# Side-chain replacements in an antibody Fv modelled against an Ezakiella SpoVG protein

The target was a SpoVG family protein from Ezakiella, possibly a single domain of it. The site spanned a helical surface, neighbouring strands and their adjoining loops. Binding was never measured, and all structures and outcomes described here were computed.

Target sequence: MEITSVNVRLMENTGKLKAVCKVVMDDELAIHELKIIEGIHGLFIAMPSRQVKDEYFDIVHPVTNTMRKKMEEAIFKAYEAELARVD

Starting Fv: VH: EVQLVESGGGLVQPGGSLRLSCAASGYIIIFTHLNWVRQAPGKGLEWVGWINLYNGKTTYAADFKRRFTFSLDTSKSTAYLQMNSLRAEDTAVYYCAKIEVFMNSGASVLAVWGQGTLVTVSS VL: DIQLTQSPSSLSASVGDRVTITCSASQDIDGYLNWYQQKPGKAPKVLIYFASSLYSGVPSRFSGSGSGTDFTLTISSLQPEDFATYYCQQTYTKLWTFGQGTKVEIK

Predicted starting complex, target first:
Amino acid sequence: MEITSVNVRLMENTGKLKAVCKVVMDDELAIHELKIIEGIHGLFIAMPSRQVKDEYFDIVHPVTNTMRKKMEEAIFKAYEAELARVD
Amino acid sequence: EVQLVESGGGLVQPGGSLRLSCAASGYIIIFTHLNWVRQAPGKGLEWVGWINLYNGKTTYAADFKRRFTFSLDTSKSTAYLQMNSLRAEDTAVYYCAKIEVFMNSGASVLAVWGQGTLVTVSS
Amino acid sequence: DIQLTQSPSSLSASVGDRVTITCSASQDIDGYLNWYQQKPGKAPKVLIYFASSLYSGVPSRFSGSGSGTDFTLTISSLQPEDFATYYCQQTYTKLWTFGQGTKVEIK
Repeated sequence: MEITSVNVRLMENTGKLKAVCKVVMDDELAIHELKIIEGIHGLFIAMPSRQVKDEYFDIVHPVTNTMRKKMEEAIFKAYEAELARVD
Repeated sequence: EVQLVESGGGLVQPGGSLRLSCAASGYIIIFTHLNWVRQAPGKGLEWVGWINLYNGKTTYAADFKRRFTFSLDTSKSTAYLQMNSLRAEDTAVYYCAKIEVFMNSGASVLAVWGQGTLVTVSS
Repeated sequence: DIQLTQSPSSLSASVGDRVTITCSASQDIDGYLNWYQQKPGKAPKVLIYFASSLYSGVPSRFSGSGSGTDFTLTISSLQPEDFATYYCQQTYTKLWTFGQGTKVEIK
């Protein structure tokens, strides 16, 4: 399964949410609402989730380390490119 | 397959200075930190600090703030550790290590390590 | 700074033994505790992150548990390649610390 596009929308505020992303897999499946979050140790990706009471459940997530690393690399490459484009 | 290679270690007299290099190959997520960790002979691991590869922000462990400085050459994918006023207790193998920050949790671990470079401070 | 104290400092064990190593933190660090393995002359390798999550490629005989201040690394059936020094590390604050290490030796 391959990532065929990544769209990045940069947040203009100074909060912890840095971007909201859309990922398309194999030109056939779109995943919305991936987030780039600033944590204590740098940026990380939060998958789309639903809150049920006080707990969060992923709507979608990679189930192998290979797929997780593919997604991280593609999303962060697209984020870097978008930062450079608007700079 | 990310690789890190330290260089610049060697023998130096007390009070001297030395600059270590950490060269990265392969794709590196630059929005997280590169760390320096040292290990004196026969001793445990000691965290020296980190530098963010995108914005250059640094954090140092308290014992190193005044004598050690991190820097970057982004054009060469290389980080540097400048060590000044070296003492015998600074004798150690120095590692650079790249953090992995996991999806959703933001949990962090030093996932990729170089082979280390030896610094010997003796008169 | 957050201090991490490992117990024991060293141990001797035989192939096939169950080995347990503990790490105690000087304050509550939630689950932000990693475990590393280091063999002589080599850089450390990740075993466990976030107290109990097994890193990719690490054998299932390794497991981690605990939260708050008390953490445990367990090797369910010690293998010849597991003779090494083990370190815990906290990532709860931006000022990271390691435990002093636990050396596991062949009996």

Numbering runs sequentially along each chain, without an antibody scheme. Binder residues are marked heavy or light, and unmarked residues belong to the target. Each candidate was made from, and compared with, the working design, meaning the best obtained so far.

## Arginine in place of light Tyr55

This variant was predicted to bind the target worse. The tyrosine, in CDR-L2, had only grazed Lys69. Arginine may have been repelled by that lysine, but the candidate could not be placed reliably on the target, and it was dropped.

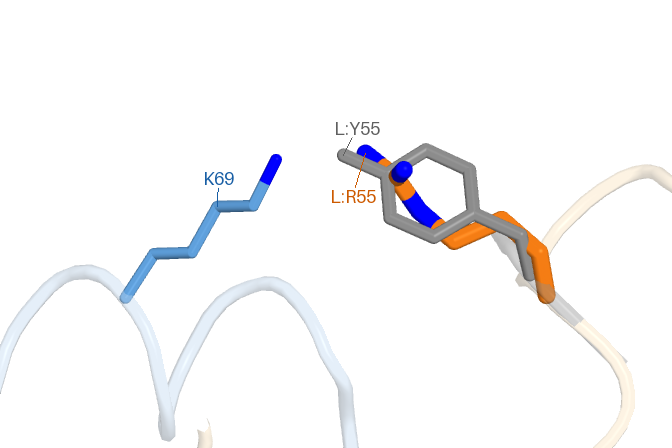
Arginine in place of light Tyr55 near Lys69, with the old side chain gray, the new one orange and target residues blue. Each close-up shows one of several predicted models, with close polar atoms joined by dashes; the description keeps to bonds found in a majority of the models.

## Tryptophan in place of heavy Tyr54 and asparagine in place of heavy Met103

When both were applied, predicted binding went down. Heavy Tyr54 had rested on Leu83, while heavy Met103 in CDR-H3 lay against Ile45, Met47, Pro62, Arg68, Met71 and Glu72. A short, polar asparagine would probably fill that largely hydrophobic pocket poorly. The new contacts were uncertain, however, and the larger tryptophan may also have contributed.

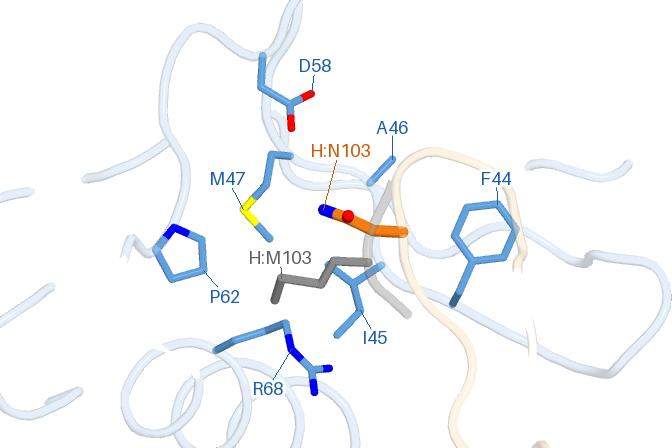
Asparagine in place of heavy Met103, with Ile45, Met47, Pro62 and Arg68.

## Lysine in place of heavy Glu100

For this variant, the computed affinity declined. The glutamate had formed a salt bridge with Arg68 while lying close to the like-charged Glu72. No dependable complex emerged with lysine, suggesting that pairing with Arg68 mattered more than relieving repulsion from Glu72.

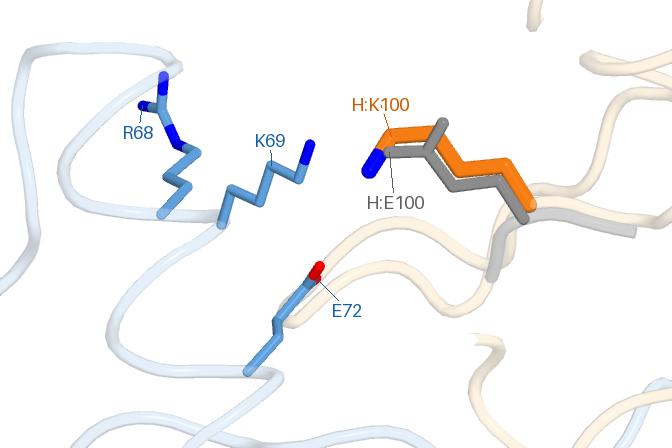
Lysine in place of heavy Glu100, with Arg68, Lys69 and Glu72.

## Leucine in place of heavy Ile29

The candidate showed poorer predicted binding. The isoleucine, in CDR-H1, had packed against Phe76. Leucine is similarly hydrophobic but branches farther from the backbone, so shape may have mattered, although the modelled complex was too uncertain to show this.

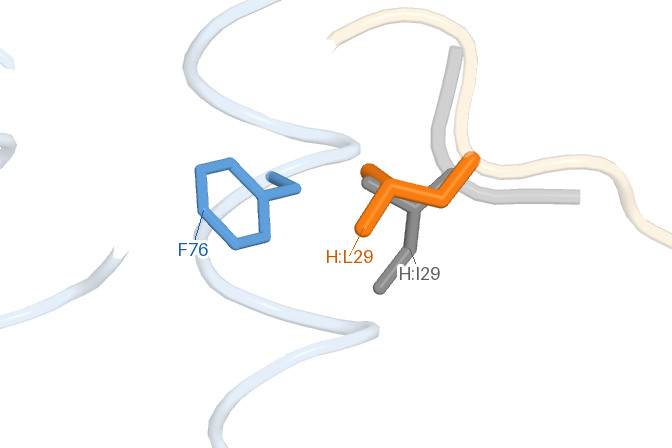
Leucine in place of heavy Ile29, beside Phe76.

## Tyrosine in place of heavy His33 and leucine in place of heavy Met103

After these replacements, the expected affinity was lower. Heavy His33 had touched His41 and hydrogen-bonded to its backbone. Tyrosine might be too long to keep that bond, and branched leucine might fit the pocket around Ile45 and Met47 less well than flexible methionine. The binder's position was unresolved, and the two effects could not be separated.

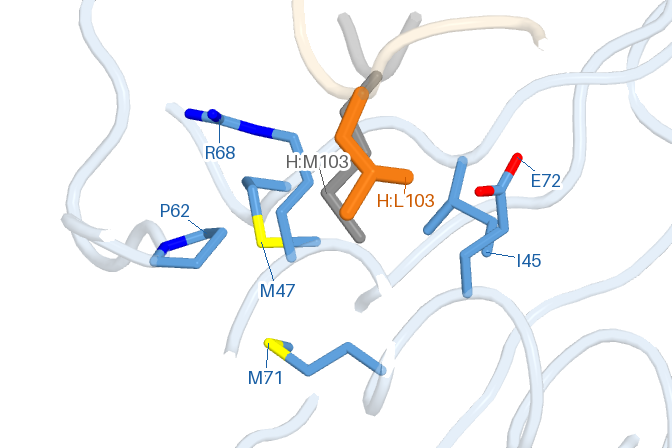
Leucine in place of heavy Met103, with Ile45, Met47, Pro62, Arg68, Met71 and Glu72.

## Methionine in place of heavy Ile29 and leucine in place of heavy Phe31

Once these were introduced, the modelled interaction weakened. Heavy Phe31 had made a backbone hydrogen bond with Leu43 and nestled among Leu43, Phe76, Tyr79, Glu80 and Leu83. Leucine would cover less of this surface, while methionine could alter the neighbouring contact with Phe76. No trustworthy arrangement was obtained, and the starting Fv remained the working design.

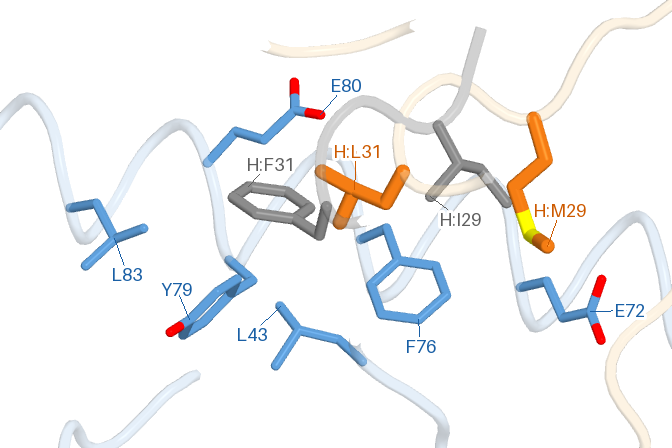
Methionine in place of heavy Ile29 and leucine in place of heavy Phe31, with Leu43, Phe76, Tyr79, Glu80 and Leu83.

## Aspartate in place of light Ser56

This variant was predicted to bind better. The serine had packed against Asn65, whereas aspartate only brushed Asn65 and Lys69. Direct contacts therefore did not explain the gain, though a negative charge may have suited the nearby Arg68 and Lys69. The candidate became the working design.

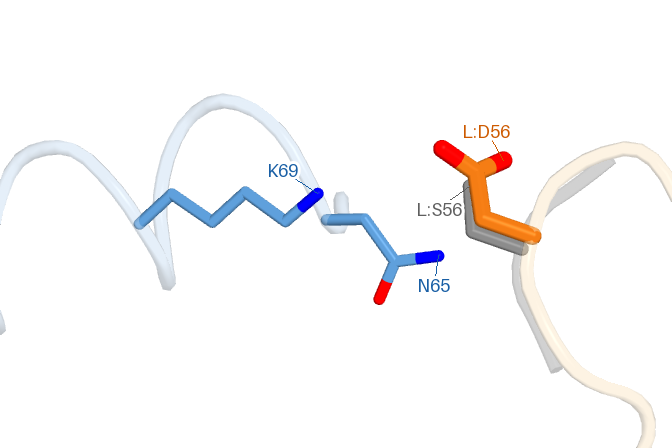
Aspartate in place of light Ser56, with Asn65 and Lys69.

## Histidine in place of heavy Asn52 and glutamine in place of heavy Phe102

With both applied, predicted binding went up substantially. Neither residue at heavy position 52 touched the target consistently. Heavy Phe102 had lain against Arg68, whereas glutamine made only a glancing contact with Phe44.

Elsewhere, heavy Tyr27 gained packing against Phe76 and Glu80 and a hydrogen bond to Glu80. Heavy Thr32 stopped packing against Gly42, and heavy Ile99 and heavy Val101 against His41. The benefit may thus have come from a resettling of the loops, but neither replacement could be credited alone. Both were carried forward.

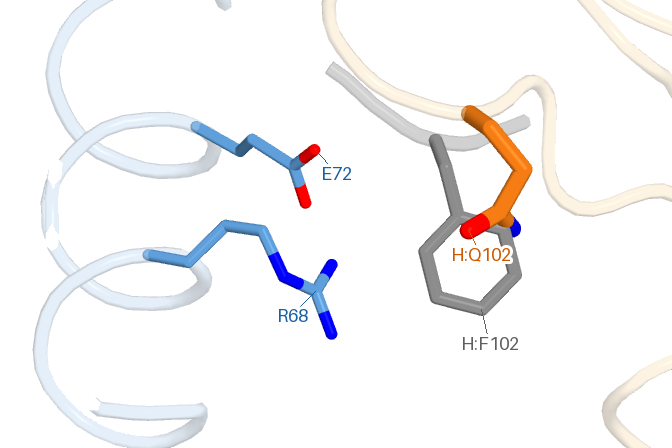
Glutamine in place of heavy Phe102, with Arg68 and Glu72.

## Phenylalanine in place of heavy Asn104

The computed affinity of this variant declined sharply. The asparagine had paired backbone to backbone with Ile45, packed against Met47, and hydrogen-bonded to Asp58 and the Met47 backbone. Phenylalanine merely leaned on Asp58. Heavy Tyr27 also lost Glu80, and light Asp56 lost a salt bridge it had by then formed with Arg68. A bulky ring lacking polar groups apparently could not hold CDR-H3 against the strand.

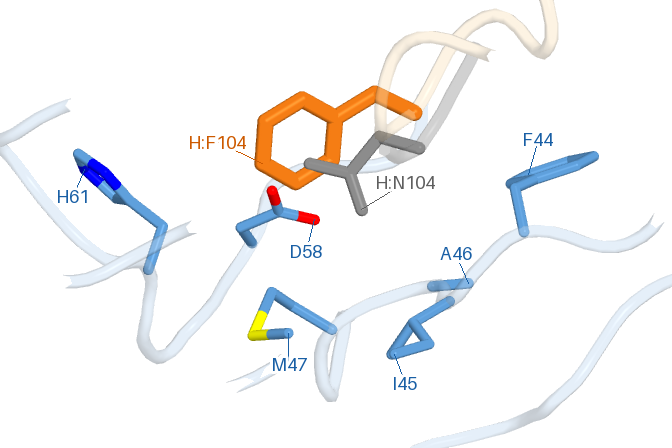
Phenylalanine in place of heavy Asn104, with Ile45, Met47 and Asp58.

## Lysine in place of heavy Tyr27

The candidate showed much poorer predicted binding. The tyrosine had spread across Glu73, Phe76, Lys77 and Glu80, hydrogen-bonding to the last. Lysine retained only the Glu73 contact, and heavy Thr32 lost a hydrogen bond to the His41 backbone. Despite the nearby glutamates, a positive charge seemed a poor substitute for a broad ring on this helix.

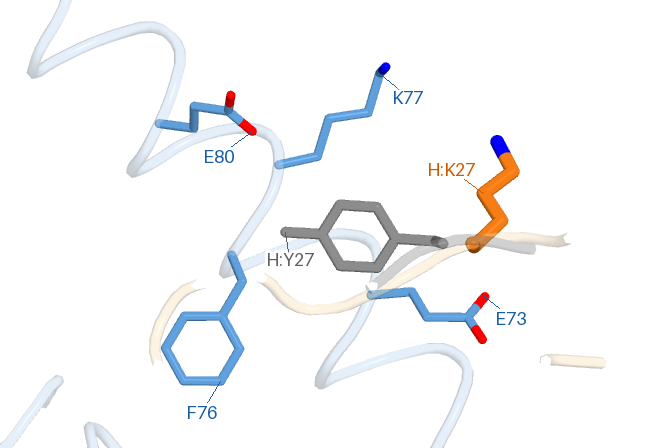
Lysine in place of heavy Tyr27, with Glu73, Phe76, Lys77 and Glu80.

## Proline in place of heavy Ile29

After this replacement, the expected affinity was far lower. Whether the contact with Phe76 survived was unclear, as no reliable complex was found. Proline restricts the backbone and may have distorted CDR-H1. Together with the leucine result, this suggested a need for isoleucine's particular shape.

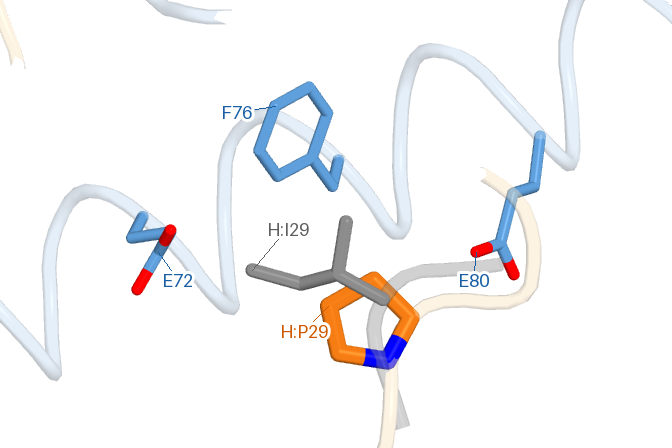
Proline in place of heavy Ile29, with Glu72, Phe76 and Glu80.

## Tyrosine in place of heavy Thr32

Once tyrosine was introduced, the modelled interaction weakened greatly. The threonine had hydrogen-bonded to the His41 backbone. A large ring may not have fitted so close to the target's main chain, although its placement remained uncertain.

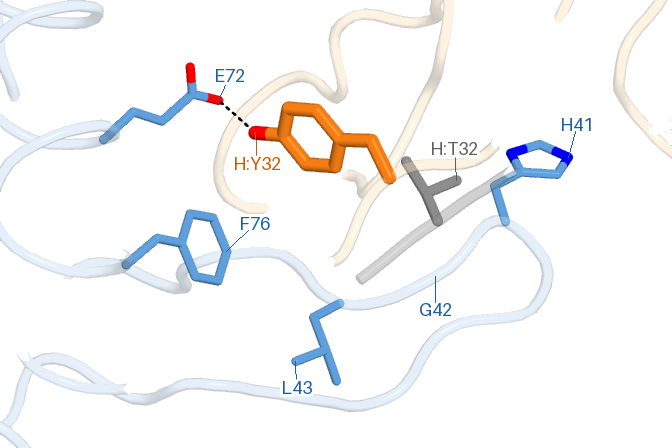
Tyrosine in place of heavy Thr32, with His41, Gly42 and Leu43.

## Proline in place of heavy Val101 and serine in place of light Asp56

This variant was predicted to bind far worse. Heavy Val101 had packed against Gly42 and Phe44, while light Asp56 touched Asn65 and paired with Arg68. Restoring serine removed a charge favored earlier, and proline may have bent CDR-H3. With no credible complex, their shares of the loss were unknown.

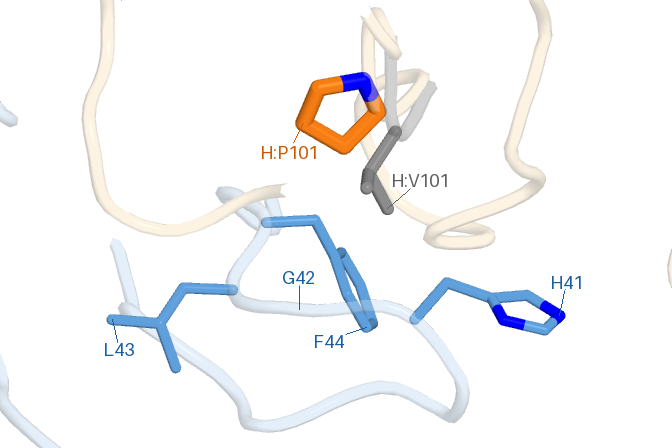
Proline in place of heavy Val101, with His41, Gly42 and Phe44.

## Glutamate in place of heavy Gln102 and serine in place of heavy Gly106

When both were applied, predicted binding went down steeply. Each original residue had only skimmed Phe44, and the candidate's position was ill-defined, so contacts offered no explanation. The added charge or the loss of glycine's flexibility could have disturbed the loop.

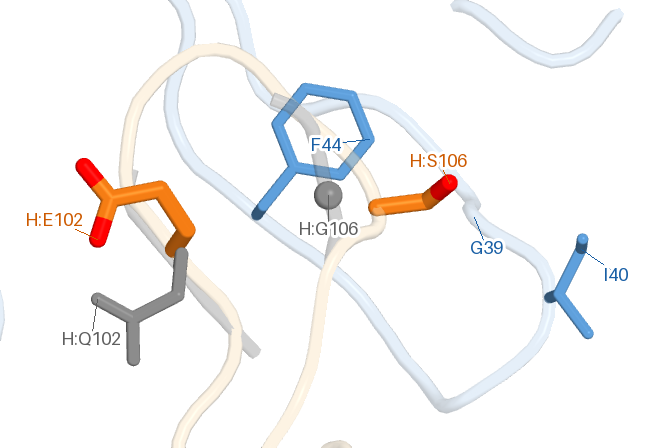
Glutamate in place of heavy Gln102 and serine in place of heavy Gly106, with Gly39, Ile40 and Phe44.

## Leucine in place of light Trp96

For this variant, the computed affinity improved. The tryptophan, in CDR-L3, had packed against His41 and hydrogen-bonded to it, whereas leucine kept only the packing. However, heavy Val101 regained contact with His41, the light Thr93 backbone hydrogen-bonded to His41, and light Asp56 hydrogen-bonded to Asn65. The smaller side chain may have let His41 settle between the chains. Heavy Tyr27 gave up Phe76 and Glu80, so those contacts appeared dispensable. The replacement was kept.

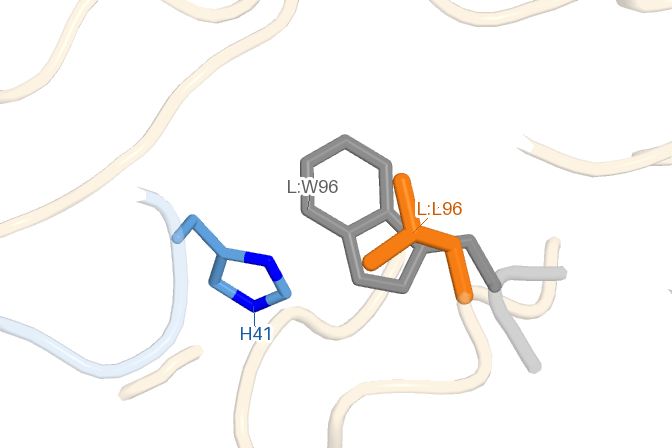
Leucine in place of light Trp96, beside His41.

## The overall best design

The best design combined heavy His52, heavy Gln102, light Asp56 and light Leu96. Its interface was modelled with confidence, and it was predicted to bind far better than the starting Fv.

Final Fv: VH: EVQLVESGGGLVQPGGSLRLSCAASGYIIIFTHLNWVRQAPGKGLEWVGWIHLYNGKTTYAADFKRRFTFSLDTSKSTAYLQMNSLRAEDTAVYYCAKIEVQMNSGASVLAVWGQGTLVTVSS VL: DIQLTQSPSSLSASVGDRVTITCSASQDIDGYLNWYQQKPGKAPKVLIYFASSLYDGVPSRFSGSGSGTDFTLTISSLQPEDFATYYCQQTYTKLLTFGQGTKVEIK

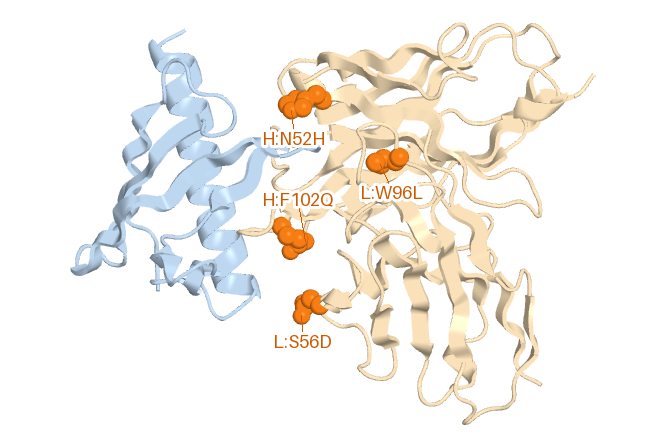
The final complex, with the target pale blue, the binder pale orange and side chains differing from the start as orange spheres.

## What the target wants from a binder

Along the helix, the predictions favored an aromatic residue at heavy 27 and isoleucine at heavy 29. In CDR-H3, they favored an acid at heavy 100 facing Arg68 and a compact hydrogen-bonding asparagine at heavy 104 beside Ile45, Met47 and Asp58. Heavy Phe31 and heavy Met103 carried broad hydrophobic contacts, although both were replaced only alongside other residues.

Around His41, the models preferred small heavy Thr32 and leucine over tryptophan at light 96, with heavy His33, heavy Val101 and the CDR-L3 backbone completing the enclosure. They also favored aspartate at light 56 near Asn65, and heavy His52 with heavy Gln102 as a pair.

The predictions argued against positive charge at heavy 27, heavy 100 or light 55, bulky rings at heavy 32 or heavy 104, and proline at heavy 29 and possibly heavy 101.